User: The target is a serine/threonine protein kinase, possibly just one domain of it.

Target sequence: MNYQKYGIDPAFVERIKMKMKNPQTKERVKQILEGATKADLQNRPKVAKLLGKISVVLGENLTAVQKNQIIDFVIAQKIDPGNTFHLIKLWGMFR

Starting minibinder sequence: SKELAQRAKDNLLELLDEVADDIGDKKLSKKEVLKIARKAIKKVSKKHGLSKKIGKLMLEMVKEFQAVKRSLDIDDRIMDKYIAKVAKVLAAQ

Backbone model:
Amino acid sequence: MNYQKYGIDPAFVERIKMKMKNPQTKERVKQILEGATKADLQNRPKVAKLLGKISVVLGENLTAVQKNQIIDFVIAQKIDPGNTFHLIKLWGMFR
Amino acid sequence: SKELAQRAKDNLLELLDEVADDIGDKKLSKKEVLKIARKAIKKVSKKHGLSKKIGKLMLEMVKEFQAVKRSLDIDDRIMDKYIAKVAKVLAAQ
Repeated sequence: MNYQKYGIDPAFVERIKMKMKNPQTKERVKQILEGATKADLQNRPKVAKLLGKISVVLGENLTAVQKNQIIDFVIAQKIDPGNTFHLIKLWGMFR
Repeated sequence: SKELAQRAKDNLLELLDEVADDIGDKKLSKKEVLKIARKAIKKVSKKHGLSKKIGKLMLEMVKEFQAVKRSLDIDDRIMDKYIAKVAKVLAAQ
């Protein structure tokens, strides 16, 4: 798994996947990410802000280490919100 | 098996990543995306020694993603379908 290279715990990912099965939780996370640009997702402070909002929705208290690991992973993916196949790939990573 | 499903998933994700990279920020027709997909399938299949059957499934998956109205639930269903199909081909080898 690509995310494990960043020290992100597979048990944490599985917990998030279980929470994301809830349709209302999915929608709330989608709304937080709505309008995020490619530039936003390459900007560490903006990614940290988005991650903070998402962690509240998910009821997850992230350590500073976990936050940095997740931010590093997100920046490394070079996410392009306007690229449909890129978004499909990213969603599929957590399936 | 769980390992074969994971291998299938990894191959499909690599294909999607390659297609996404080649599309970039271009506005492309469905036909142009399929041309990119065929090139990406050739590259990924050569890299991992994937059979022509798997290459066909990869192309079908791309066509299916283009043909349907997207939602997270539909994306999940398409991915599960093709993970299972590719895993079945891998198991037969």

Advisor: All the structures and changes in binding discussed here come from computation, not measurement.

User: What happens with L to Q at position 13 and D to Y at position 75 of the binder?

Advisor: The pair is predicted to be beneficial and enters the parent sequence. In helix 1, L13 rests against target K89, G92 and M93, whereas Q13 only grazes the surface. In helix 4, D75 hardly reaches the target, but Y75 lies against target T84, L87 and I88 and hydrogen bonds to T84. An aromatic ring plausibly suits this largely nonpolar patch, though this round cannot separate the mutations. The pose also shifts, and binder D21 gains a salt bridge to target K89.

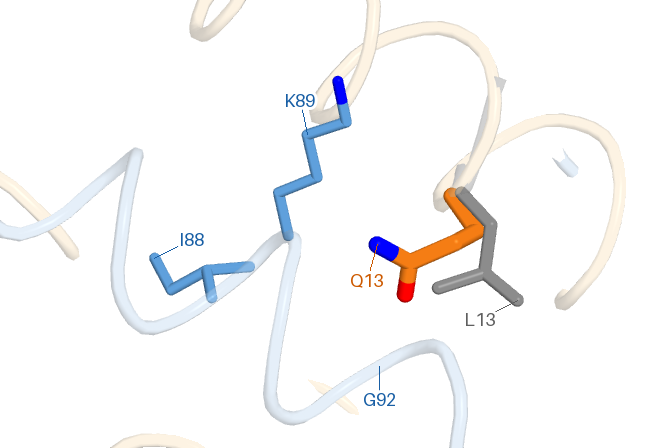
L to Q at position 13 near target I88, K89 and G92, with the old side chain gray, the new one orange and target residues blue. These views use one predicted model apiece and draw its polar contacts as dashes; the text counts only contacts that most of the models share.

User: How about A to M at position 20 with L to I at position 72?

Advisor: These are predicted to be strongly deleterious. In the parent sequence, A20 sits against target F85, H86 and K89, and L72 against target K30 and W91. The variant has no reliable pose, so crowding by the longer methionine is only a guess.

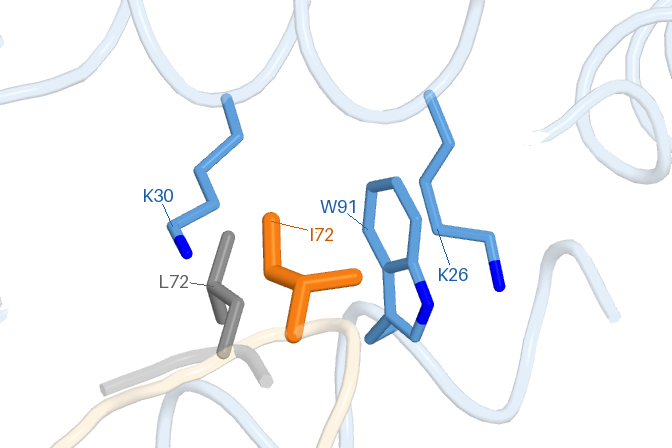
L to I at position 72, with target K26, K30 and W91.

User: And V to Y at position 19 with I to Q at position 23?

Advisor: This variant underperforms badly in silico. Binder V19 and I23 both touch the ring of target F85. Added bulk or polarity could spoil that hydrophobic fit, but the modelled complex is too uncertain to tell.

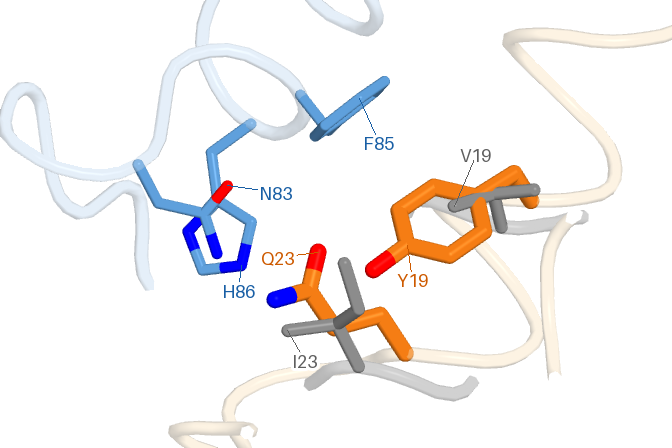
V to Y at position 19 and I to Q at position 23, with target N83, F85 and H86.

User: What about A to V at position 20 and D to G at position 21?

Advisor: Together they are predicted to be harmful. V20 keeps alanine's neighbors, but G21 loses the salt bridge to target K89, and the backbone of binder G24 no longer hydrogen bonds to target H86. Both new residues also favor helices less, so either could contribute.

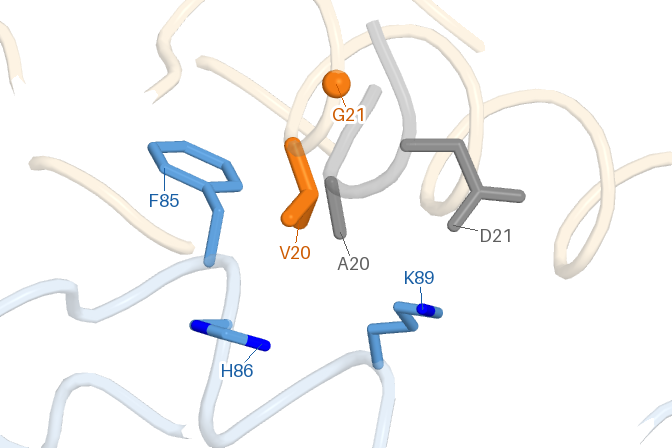
A to V at position 20 and D to G at position 21, with target F85, H86 and K89.

User: What does A to I at position 20 do alone?

Advisor: It underperforms the parent sequence in silico. I20 still meets target F85, H86 and K89, but binder L16 loses target I88 and binder K9 loses target R95. A larger side chain here may keep helix 1 from seating closely.

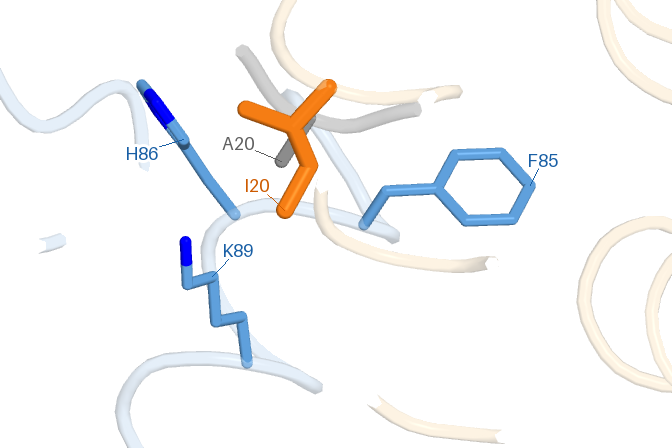
A to I at position 20, with target F85, H86 and K89.

User: And Q to L at position 13?

Advisor: The reversion is predicted to be deleterious. Leucine regains target K89, G92 and M93, which glutamine touches lightly at most, but binder K9 loses target R95 and binder A20 loses target K89. With Y75 present, the predictions thus prefer glutamine, perhaps for how it lets the helix lie.

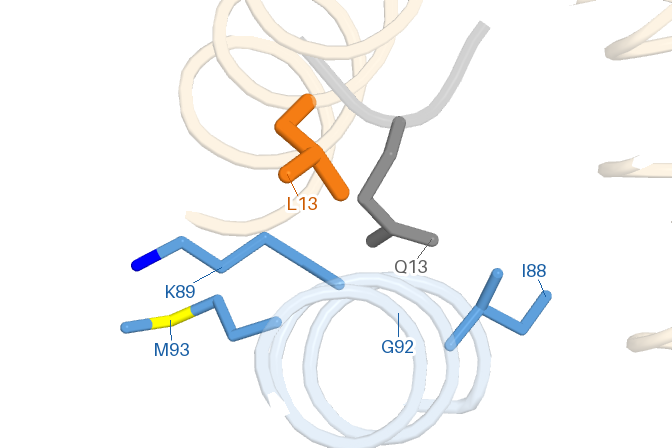
Q to L at position 13, with target I88, K89, G92 and M93.

User: What comes of S to N at position 71?

Advisor: It is predicted to be highly beneficial and joins the parent sequence. Neither residue makes lasting contact with the target from this loop, although neighboring binder R70 gains target G82. Asparagine may favor a useful turn before helix 4, but the contacts do not explain so large an effect.

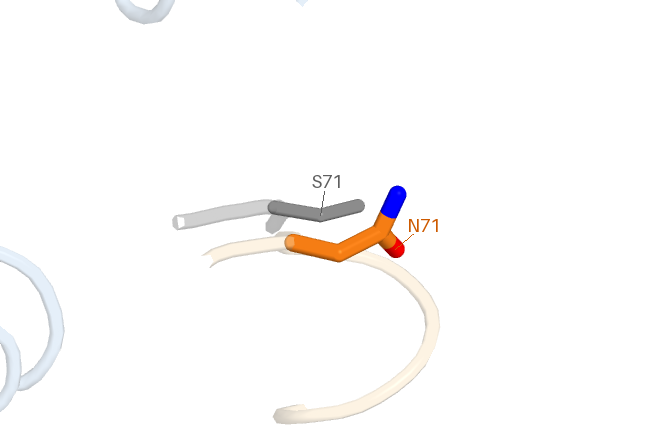
S to N at position 71, with no target residue near enough to be drawn.

User: How do F to W at position 65 and L to T at position 72 fare?

Advisor: They are predicted to be very harmful. In the parent sequence, F65 in helix 3 covers target F85 and I88, while L72 reaches target K30, E34, L87 and W91. Tryptophan may be too large or threonine too small and polar, but no dependable pose emerges to show which.

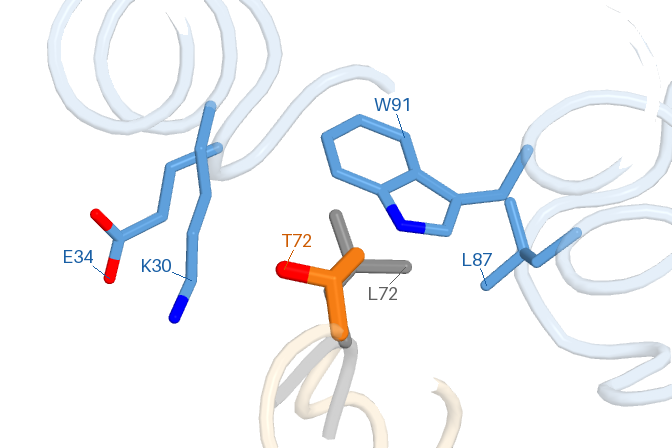
L to T at position 72, with target K30, E34, L87 and W91.

User: What about K to Q at position 9 with F to I at position 65?

Advisor: The pair underperforms by a wide margin in silico. Q9 keeps the hydrogen bond to the backbone of target R95 but not lysine's packing against that residue. I65 still touches target F85 and I88, though it may fill the space less well than a ring. Binder R70 also loses its hydrogen bond to target P81. Neither mutation can be singled out.

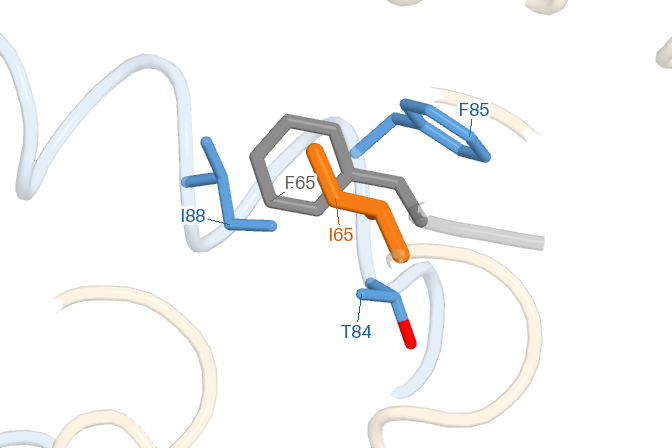
F to I at position 65, with target T84, F85 and I88.

User: And A to L at position 20 with R to Y at position 70?

Advisor: This combination is predicted to be severely deleterious. It enlarges the alanine facing target F85, H86 and K89, and removes an arginine that hydrogen bonds to the backbone of target P81. Either might matter, but the variant cannot be placed on the target with confidence.

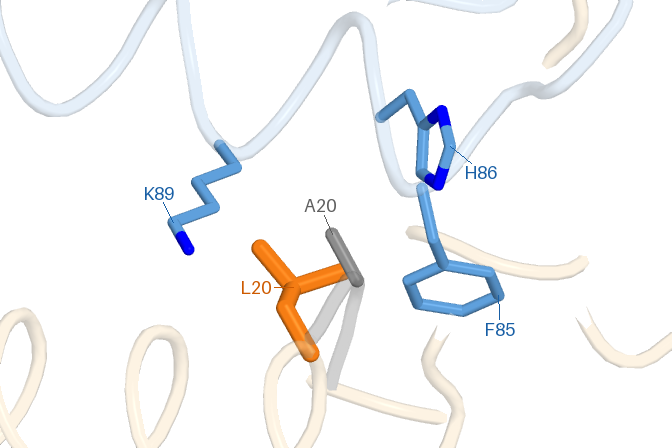
A to L at position 20, with target F85, H86 and K89.

User: What does K to E at position 9 do?

Advisor: It is predicted to be harmful. E9 forms a salt bridge with target R95, but gives up lysine's packing and hydrogen bond to that residue's backbone. Those contacts seem to be worth more here than an opposite charge.

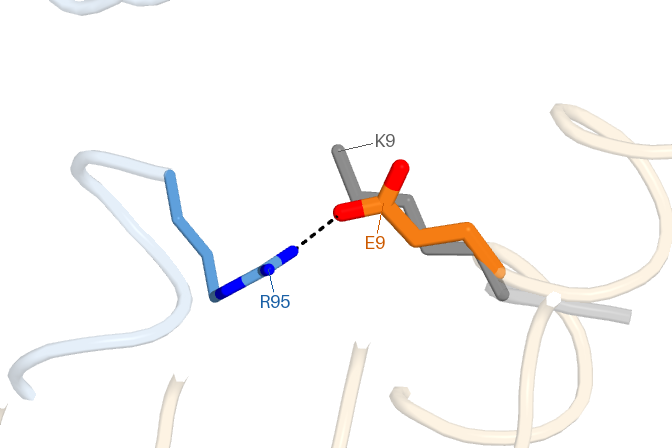
K to E at position 9, with target R95.

User: How about I to T at position 83?

Advisor: This mutation outperforms the parent sequence in silico and is carried forward. Binder I83 in helix 4 only brushes target R95, and threonine makes no steady contact. Binder K9 also comes close to the like charge of target R95. The contacts offer no clear reason for the gain.

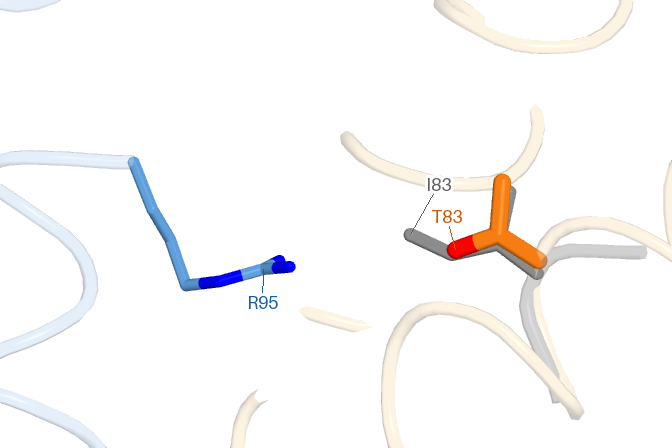
I to T at position 83, with target R95.

User: What about A to I at position 20 with R to I at position 70?

Advisor: These are predicted to be strongly harmful. I70 lies against target T84, L87, I88 and W91, but cannot make arginine's hydrogen bonds to the backbone of target P81 and G82. I20 loses target H86, and binder L16 and V62 lose target F85. Since I20 already underperforms alone, the share due to position 70 is uncertain.

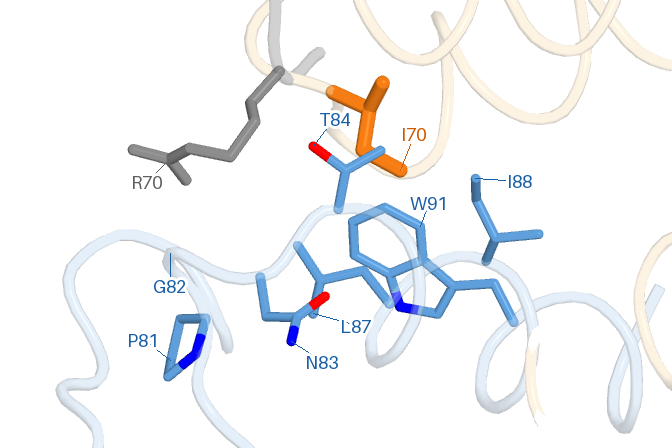
R to I at position 70, with target P81, G82, T84, L87, I88 and W91.

User: And D to E at position 80?

Advisor: It is predicted to be neutral, and the parent sequence keeps aspartate. The longer E80 loses the salt bridge to target R95, which suggests that this bridge is dispensable, perhaps because binder D76 also pairs with that arginine.

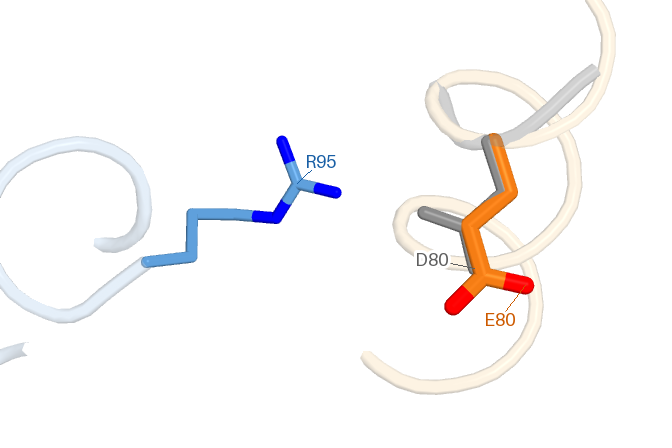
D to E at position 80, with target R95.

User: How do A to Y at position 20 and Y to L at position 75 compare?

Advisor: They greatly underperform the parent sequence in silico. Y20 puts a bulky ring against alanine's partners, while L75 keeps target L87 and I88 but loses T84. Binder Q66 also loses target F85, and binder R70 its hydrogen bond to target P81. Crowding at one site and reduced coverage at the other could both contribute.

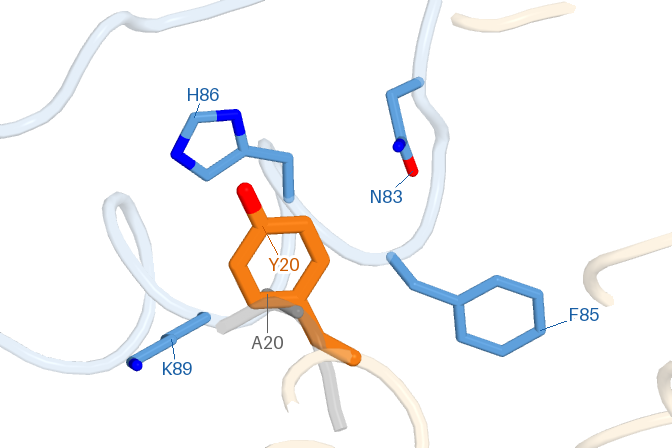
A to Y at position 20, with target N83, F85, H86 and K89.

User: What happens with D to E at position 17?

Advisor: The mutation is predicted to be highly deleterious. D17 only skims target M1 and K89, whereas E17 presses against target K89 and M93. Meanwhile, binder K9 loses its packing on target R95, and binder R70 its packing on target G82. The extra length may nudge the binder out of position.

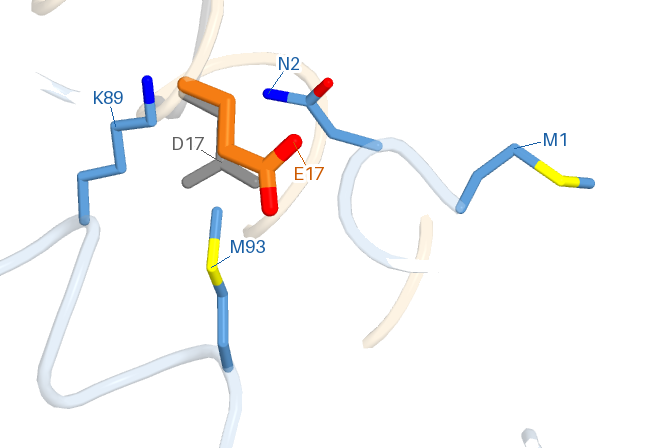
D to E at position 17, with target M1, N2, K89 and M93.

User: And V to I at position 19 with Y to F at position 75?

Advisor: In silico, the pair underperforms. I19 still meets target F85, and F75 still covers target T84, L87 and I88, but binder R70 loses its hydrogen bond to target P81. Either the added methyl group or the missing hydroxyl could be responsible.

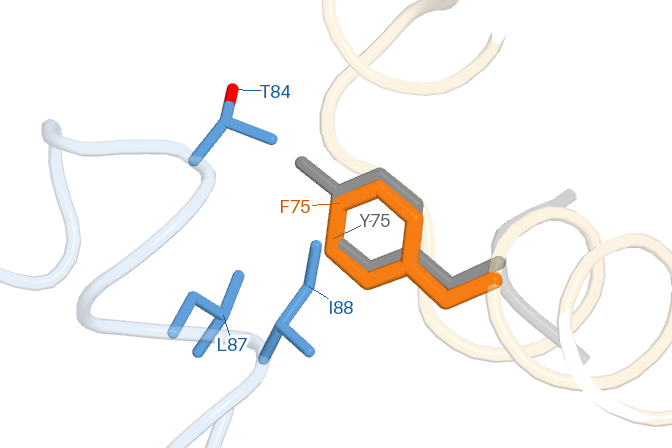
Y to F at position 75, with target T84, L87 and I88.

User: Which design comes out best, and what does this target want from a binder?

Advisor: The best design carries Q13, N71, Y75 and T83. It far outperforms the starting sequence in silico, with a confidently predicted interface.

Final sequence: SKELAQRAKDNLQELLDEVADDIGDKKLSKKEVLKIARKAIKKVSKKHGLSKKIGKLMLEMVKEFQAVKRNLDIYDRIMDKYTAKVAKVLAAQ

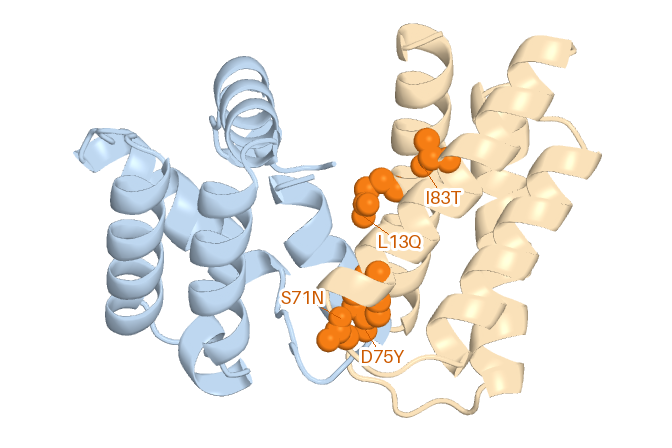
The whole final complex, with the target pale blue, the binder pale orange and side chains that differ from the start as orange spheres.

The predictions favor a close hydrophobic fit around target F85 and I88, supplied by binder L16, V19, I23, V33, V62 and F65, with a small alanine at position 20. Binder L72 and Y75 extend that cover over target T84, L87 and W91. The preferences at positions 19, 23, 65, 70, 72 and 75 are tentative, since they come from paired mutations.

Around this core, the favored design has binder R70 hydrogen bonding to the backbone of target P81 and G82, and binder K9 against target R95. Acidic residues meet the target's positive charges: binder D21 pairs with K89, D73 with K30, and D76 with K26 and R95. Position 80 accepts either acid. The predictions also favor binder Q13, N71 and T83, although these polar residues make little or no contact.

They disfavor extra bulk at position 20, leucine at position 13, and glutamate at position 9 or 17. For this target, a new contact or salt bridge does not by itself improve predicted binding, especially when contacts elsewhere are lost.